Researcher: What surface does this nanobody cover on its target, the All1943 protein from Nostocaceae?

The target sequence is: MSSKNTTMLSCDWPIEQLPGLSQEEQSRLQNCGIQTTAGLVKQGKTLESRLALASRLQVHPQYVNKWIALADLARIPGVGTQYCGLLLHAGVASVAQLAQIPTHRLHKQILRLQVATLQRRDLCPAIELVQQWSQQANMVNGQQSTVNS

The starting binder is: QVQLVESGGGSVQAGGSLRLSCAASGNTYSLKAMGWFRQAPGKEREGVAALRVLVDQKYYADSVKGRFTVSLDNAKNTVYLQMNSLKPEDTALYYCAASPDALFFEVFDEDFYQYWGQGTQVTVSA

Co-folded model of the target and the binder:
Amino acid sequence: MSSKNTTMLSCDWPIEQLPGLSQEEQSRLQNCGIQTTAGLVKQGKTLESRLALASRLQVHPQYVNKWIALADLARIPGVGTQYCGLLLHAGVASVAQLAQIPTHRLHKQILRLQVATLQRRDLCPAIELVQQWSQQANMVNGQQSTVNS
Amino acid sequence: QVQLVESGGGSVQAGGSLRLSCAASGNTYSLKAMGWFRQAPGKEREGVAALRVLVDQKYYADSVKGRFTVSLDNAKNTVYLQMNSLKPEDTALYYCAASPDALFFEVFDEDFYQYWGQGTQVTVSA
């Protein structure tokens, strides 16, 4: 009962489900033809395209960098829109980075963040969920490399 | 690929203020963390303050908490260290540092930072 199709496909979300965007920011993206997280990631693949997008949106480029990082992370099925913000706050800004971080190191960083910020160790995702994120990131990253070459 | 240049150092009497600047050039959009370290004569270099570029998280050494403020001006690719209520023990060479990574075990671990400036001297007289 293995479904390689599910683990090889990234998730694609409507832009309005991505955390950290105001309603105005969502509308500006949609008016530029960016309706989904996949569309946003595609537009942000190079520095030049990120700067061009920031100019079209009339926003500072670092807002675009933040949104692209969230959109990229949200492609991971176990991360989605629920955990992409947590990962960004823990210091992970891309699927490629997530794929390379050892599970136990990432879990400790998330735990440190939850304890230091919220004093709520119980809000830390289980290490098994973090391991799933790393495994799925490796699958998405490998699929992305194959498709892009 | 990233160059960091500090400025704003100088001499000041205890209780005074200084503002350090660190201008980043090159591939600055790759940077995800930036910070300040200092090294007093005969001592090891130590972390002072740091921030995350993509999220509003700032970190301070206990010895400077409440007196120093780190901030980032993305439009100028410049990080600042506002130093108030300066003490003679703040006398040091201050370095700007930057990382393309924001995942750290310890925020003031020097090995986390790939890019370093040459430093700017701060001297606080009694």

Modeller: The patch of interest consists of helices and adjoining loops, though the starting binder has no reliable placement. All structures and outcomes here are computed predictions, not assay results. Numbering runs sequentially along each chain, without an antibody scheme. Each step is compared with the parent sequence, the best design so far.

Researcher: Take histidine in place of the binder's Phe105, in CDR3, with no known contacts. Is this a predicted gain-of-binding variant?

Modeller: No, it is predicted to lose binding. The pose stays uncertain, so contacts offer no explanation.

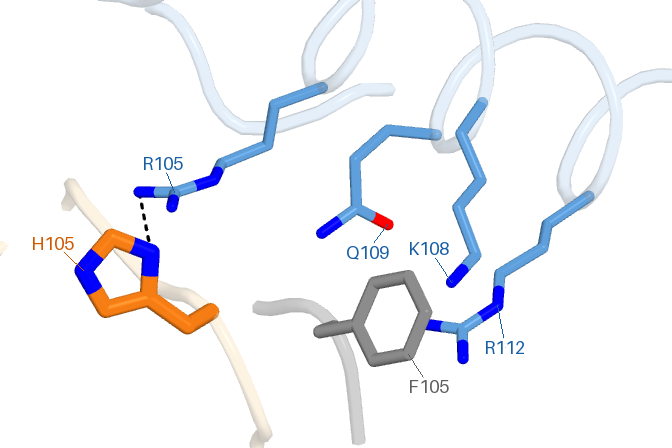
Histidine in place of Phe105 near target Arg105, Gln109 and Arg112, with the old side chain gray, the new one orange and target residues blue. Each close-up shows one of several predicted models, with close polar atoms joined by dashes; the description keeps to bonds found in a majority of the models.

Researcher: With tyrosine in place of Leu103, serine in place of Phe105 and tyrosine in place of Glu106, all in the unplaced CDR3, is the binder a weaker or stronger predicted partner?

Modeller: Weaker, it appears. No dependable pose emerges, and the three effects cannot be separated.

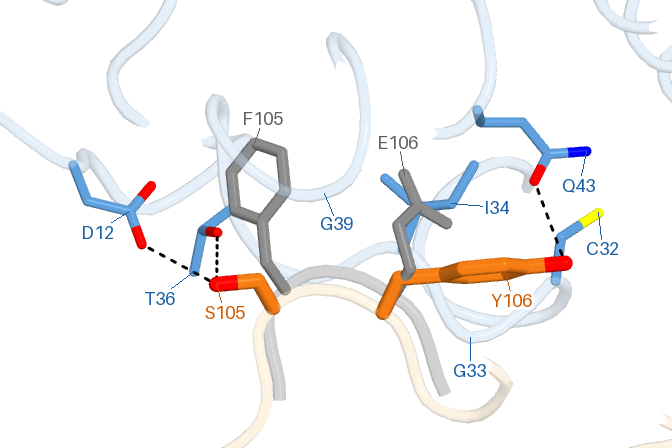
Serine in place of Phe105 and tyrosine in place of Glu106 near target Cys32, Gly33 and Ile34, with the old binder overlaid on the new pose.

Researcher: Would methionine in place of Phe105 disrupt predicted binding?

Modeller: No, modelled binding looks undisturbed and the pose remains unsettled. The aromatic ring seems dispensable, but the parent sequence stays.

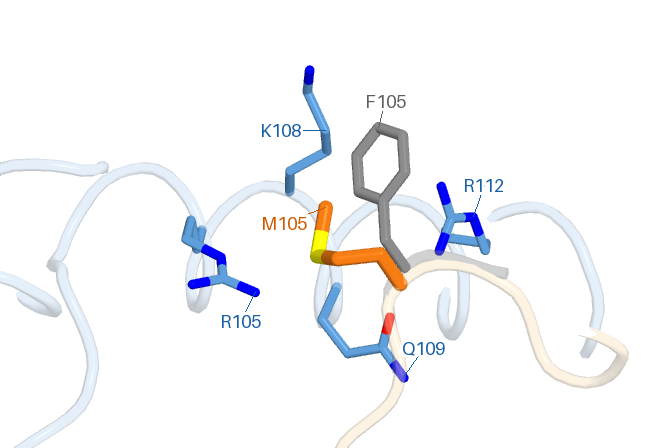
Methionine in place of Phe105 near target Arg105, Lys108, Gln109 and Arg112.

Researcher: Might tyrosine in place of Glu106, by itself, be expected to bind more poorly?

Modeller: Yes, poorer binding is expected. Losing the negative charge may matter, though without a trustworthy pose that is conjecture.

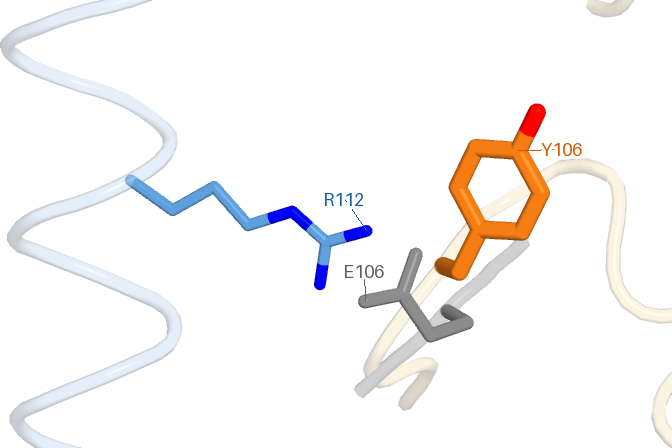
Tyrosine in place of Glu106 near target Arg112.

Researcher: Are arginine in place of Tyr29 in CDR1 and isoleucine in place of Val53 in CDR2, neither with established contacts, likely to hurt the interaction?

Modeller: Yes, the pair is predicted to hurt it. The binder still finds no firm position, leaving the cause unclear.

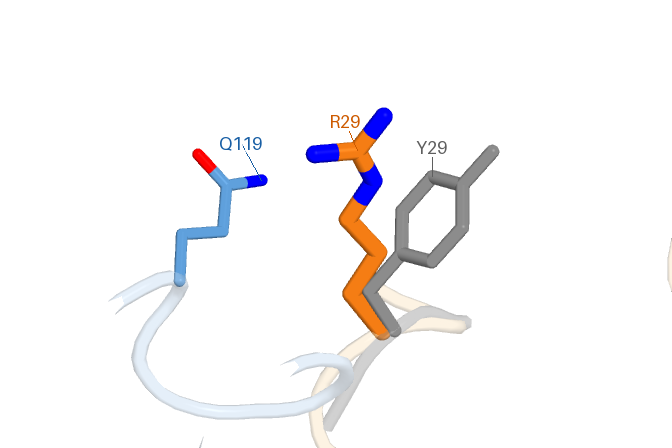
Arginine in place of Tyr29 near target Gln119, with the old binder overlaid on the new pose.

Researcher: Does arginine in place of Tyr29, now with methionine in place of Leu103, make a predicted gain-of-binding variant?

Modeller: No, computed binding falls, again without a reliable pose. Arg29 is common to both losses but never appears alone, so it is only a suspect.

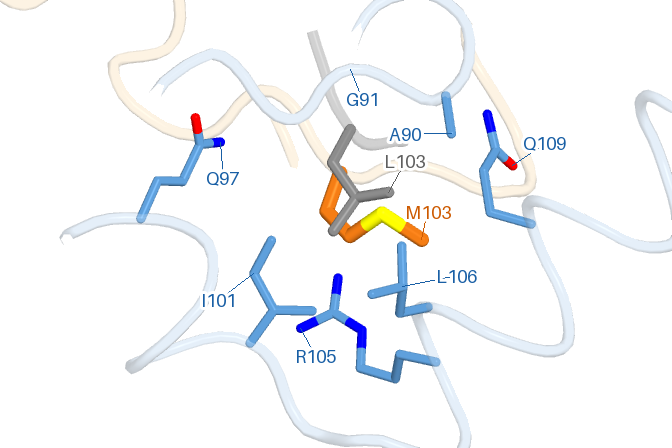
Methionine in place of Leu103 near target Gly91, Ile101, Arg105 and Gln109.

Researcher: With leucine in place of Phe108, another CDR3 residue without defined contacts, is the binder a weaker or stronger predicted partner?

Modeller: Stronger, it appears, and this becomes the parent sequence. A pose now emerges, yet Leu108 makes no consistent contact with the target. The smaller side chain may act indirectly, by letting CDR3 adopt a suitable shape.

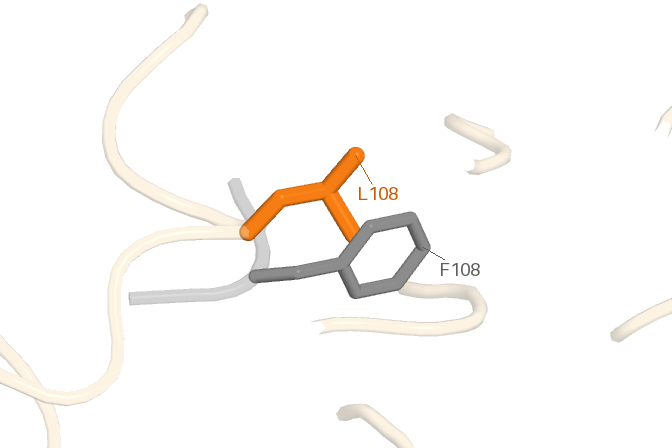
Leucine in place of Phe108, with no target residue close enough to draw.

Researcher: The binder's Arg52, in CDR2, now hydrogen-bonds to the backbone of target Leu88 and His89 and rests against His89. Its Glu106 forms a salt bridge with target Arg105 and contacts Gln109. Would tryptophan in place of Arg52 and tyrosine in place of Glu106 disrupt predicted binding?

Modeller: Yes, modelled binding is severely disrupted, and the pose dissolves. Tryptophan probably cannot reproduce arginine's several hydrogen bonds, and tyrosine cannot form a salt bridge. Their shares of the loss are unknown.

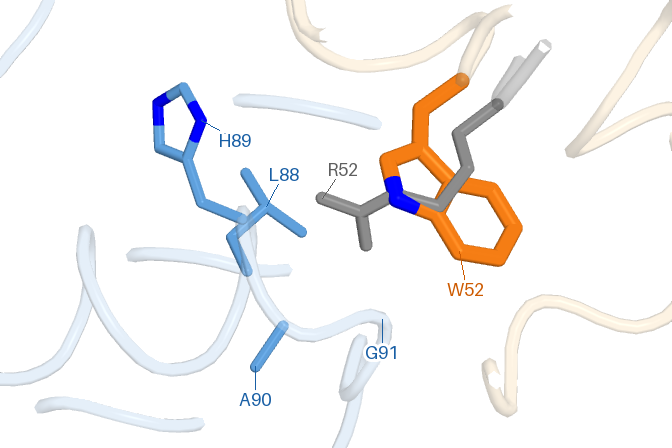
Tryptophan in place of Arg52 near target Leu88, His89, Ala90 and Gly91.

Researcher: Binder Leu54, in CDR2, lies against target Asn65 and Leu88. Binder Phe105 leans on target Arg112, its backbone hydrogen-bonding to Gln109. Might isoleucine in place of Leu54 and tyrosine in place of Phe105 be expected to bind more poorly?

Modeller: Yes, far poorer binding is expected, with no dependable pose. Both changes look conservative, but isoleucine's branching near the backbone or tyrosine's added hydroxyl could spoil a close fit.

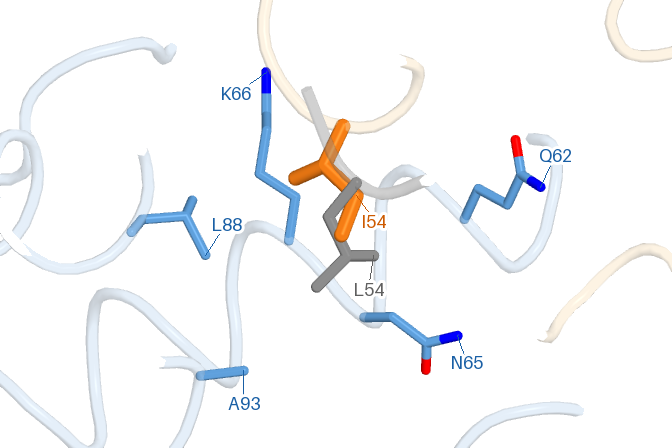
Isoleucine in place of Leu54 near target Asn65, Lys66 and Leu88.

Researcher: In CDR3, Phe104 contacts target Ala90, Arg112, Leu113 and Ala116 and shares a backbone hydrogen bond with Ala90, while Phe112 grazes target Arg105. Are tyrosine in place of Phe104 and glutamate in place of Phe112 likely to hurt the interaction?

Modeller: No, the predicted interaction stays about the same, although the pose shifts. Tyr104 sits against target Gln97 and Ile101, and Glu112 has no stable partner. Binder Tyr29 gains a backbone hydrogen bond to target Asn65, while bonds to Leu88 and His89 are lost. These trades may cancel, and neither substitution is kept.

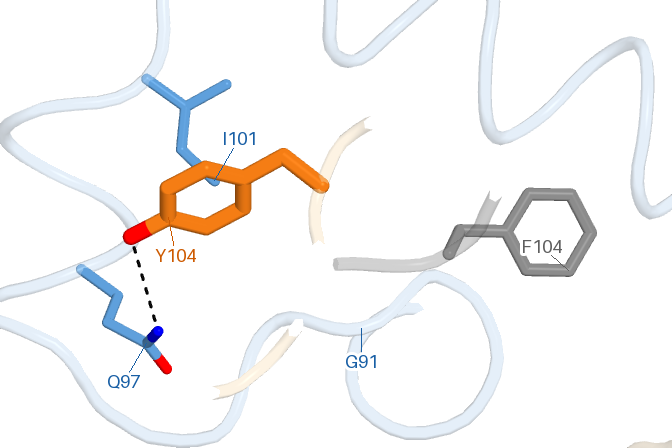
Tyrosine in place of Phe104 near target Gly91, Gln97 and Ile101, with the old binder overlaid on the new pose.

Researcher: Binder Asp101, in CDR3, makes a backbone hydrogen bond to target Arg105, and Leu54 and Phe105 sit as before. Do tryptophan in place of Leu54, glutamine in place of Asp101 and leucine in place of Phe105 give a predicted gain of binding?

Modeller: No, they give a large predicted loss, and the placement becomes unreliable. Tryptophan may be too bulky, or the missing charge may matter, but neither is isolated.

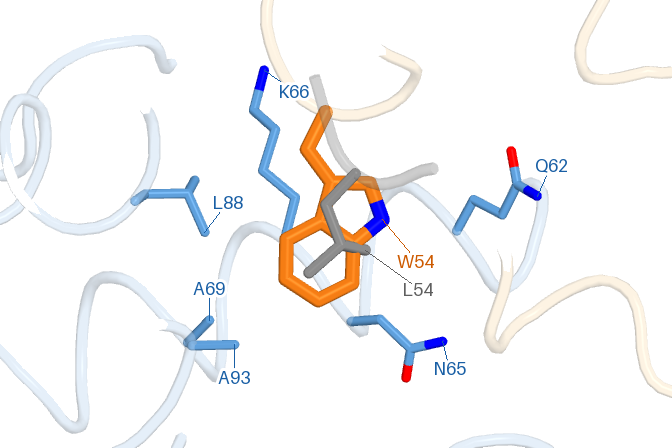
Tryptophan in place of Leu54 near target Asn65, Lys66, Ala69 and Leu88.

Researcher: Binder Gln57, in CDR2, hydrogen-bonds to target His89, and Phe105 still leans on target Arg112. With leucine in place of Gln57 and aspartate in place of Phe105, is the binder a weaker or stronger predicted partner?

Modeller: Stronger, it appears, and both enter the parent sequence. Asp105 keeps the backbone bond to target Gln109, adds another hydrogen bond to it and forms a salt bridge with Arg112. Leu57 only brushes His89, and binder Arg52 loses its bonds to the target backbone, while binder Asn74 and Phe104 gain bonds to Gln62 and Gln109 respectively. Charge pairing, which no earlier replacement at 105 offers, plausibly helps, though Leu57 may contribute.

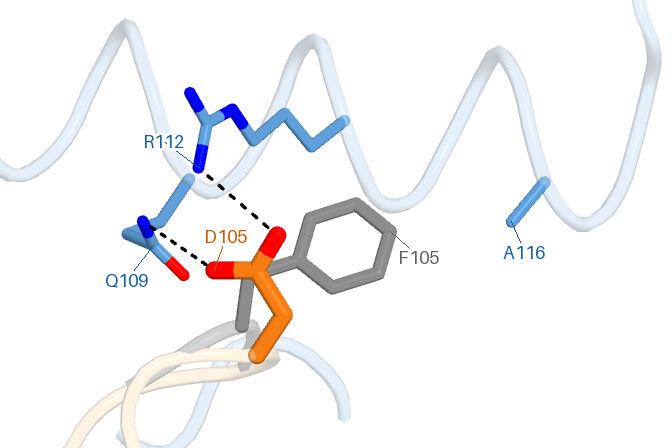
Aspartate in place of Phe105 near target Gln109, Arg112 and Ala116.

Researcher: Binder Tyr29 skims target Leu47 and Arg50, and Pro100 in CDR3 skims Gln97. Would threonine in place of Tyr29 and tryptophan in place of Pro100 disrupt predicted binding?

Modeller: No, computed binding looks undisturbed. Thr29 settles against Leu47, and Trp100 hardly reaches Gln97. Both side chains seem peripheral, and the parent sequence stands.

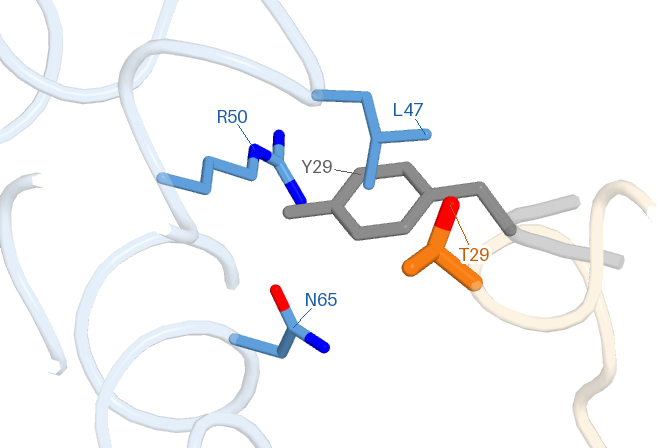
Threonine in place of Tyr29 near target Leu47, Arg50 and Asn65.

Researcher: Binder Leu31, in CDR1, has no lasting contact. In CDR3, Ala102 grazes target Gly91 and Arg105, while Leu103 lies against Gly91, Ile101, Arg105 and Gln109. Might isoleucine in place of Leu31, serine in place of Ala102 and phenylalanine in place of Leu103 be expected to bind more poorly?

Modeller: No, much better binding is expected, and all three are carried forward. Ile31 makes a backbone hydrogen bond to target Gln62. Ser102 hydrogen-bonds to Gln97 and the Gly91 backbone. Phe103 keeps leucine's contacts, reaches Leu106 and bonds backbone to backbone with Gly91. Binder Arg52 regains its bonds, while Asn74 lets go of Gln62. The added hydroxyl and larger ring probably seat CDR3 more snugly, but the credit is shared.

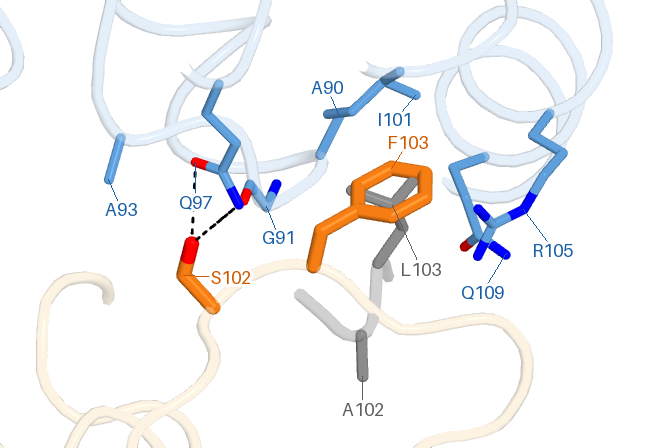
Phenylalanine in place of Leu103 and serine in place of Ala102 near target Gly91, Gln97, Ile101 and Gln109.

Researcher: Binder Leu54 now touches target Asn65, Lys66 and Leu88. Is methionine in place of Leu54 likely to hurt the interaction?

Modeller: No, the predicted interaction stays about the same. Methionine touches the same residues, suggesting that a flexible hydrophobic chain of similar size serves equally well. Leucine stays.

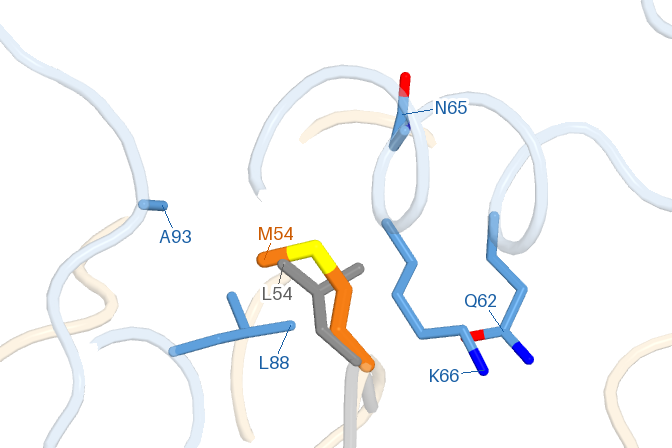
Methionine in place of Leu54 near target Asn65, Lys66 and Leu88.

Researcher: Which design comes out best?

Modeller: The one carrying Ile31, Leu57, Ser102, Phe103, Asp105 and Leu108. It has a confidently modelled interface and is predicted to bind far better than the start.

Its sequence is: QVQLVESGGGSVQAGGSLRLSCAASGNTYSIKAMGWFRQAPGKEREGVAALRVLVDLKYYADSVKGRFTVSLDNAKNTVYLQMNSLKPEDTALYYCAASPDSFFDEVLDEDFYQYWGQGTQVTVSA

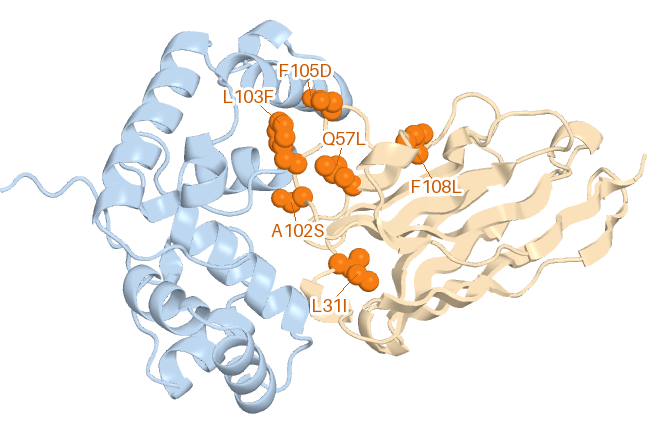
The final complex, with the target pale blue, the binder pale orange and side chains that differ from the start as orange spheres.

Researcher: What does this target want from a binder?

Modeller: The predictions favor a CDR3 with a small hydrogen-bonding side chain at 102, facing target Gly91 and Gln97, and phenylalanine at 103, against target Ile101 and Leu106. They favor acids at 105 and 106, which in the final model pair with target Arg105 and Arg112 respectively, and leucine over phenylalanine at 108, away from the interface.

In CDR2, they favor Arg52 bonding to the backbone of target Leu88 and His89, with leucine or methionine at 54 and with Val55 and Leu57 packing nearby. Backbone bonds from binder Tyr29, Ile31 and framework Asn74 reach target Asn65, Gln62 and His60 respectively.

They disfavor tyrosine at 106 and histidine at 105. Arginine at 29, tryptophan at 52, and isoleucine or tryptophan at 54 also look risky, though these appear only in combinations.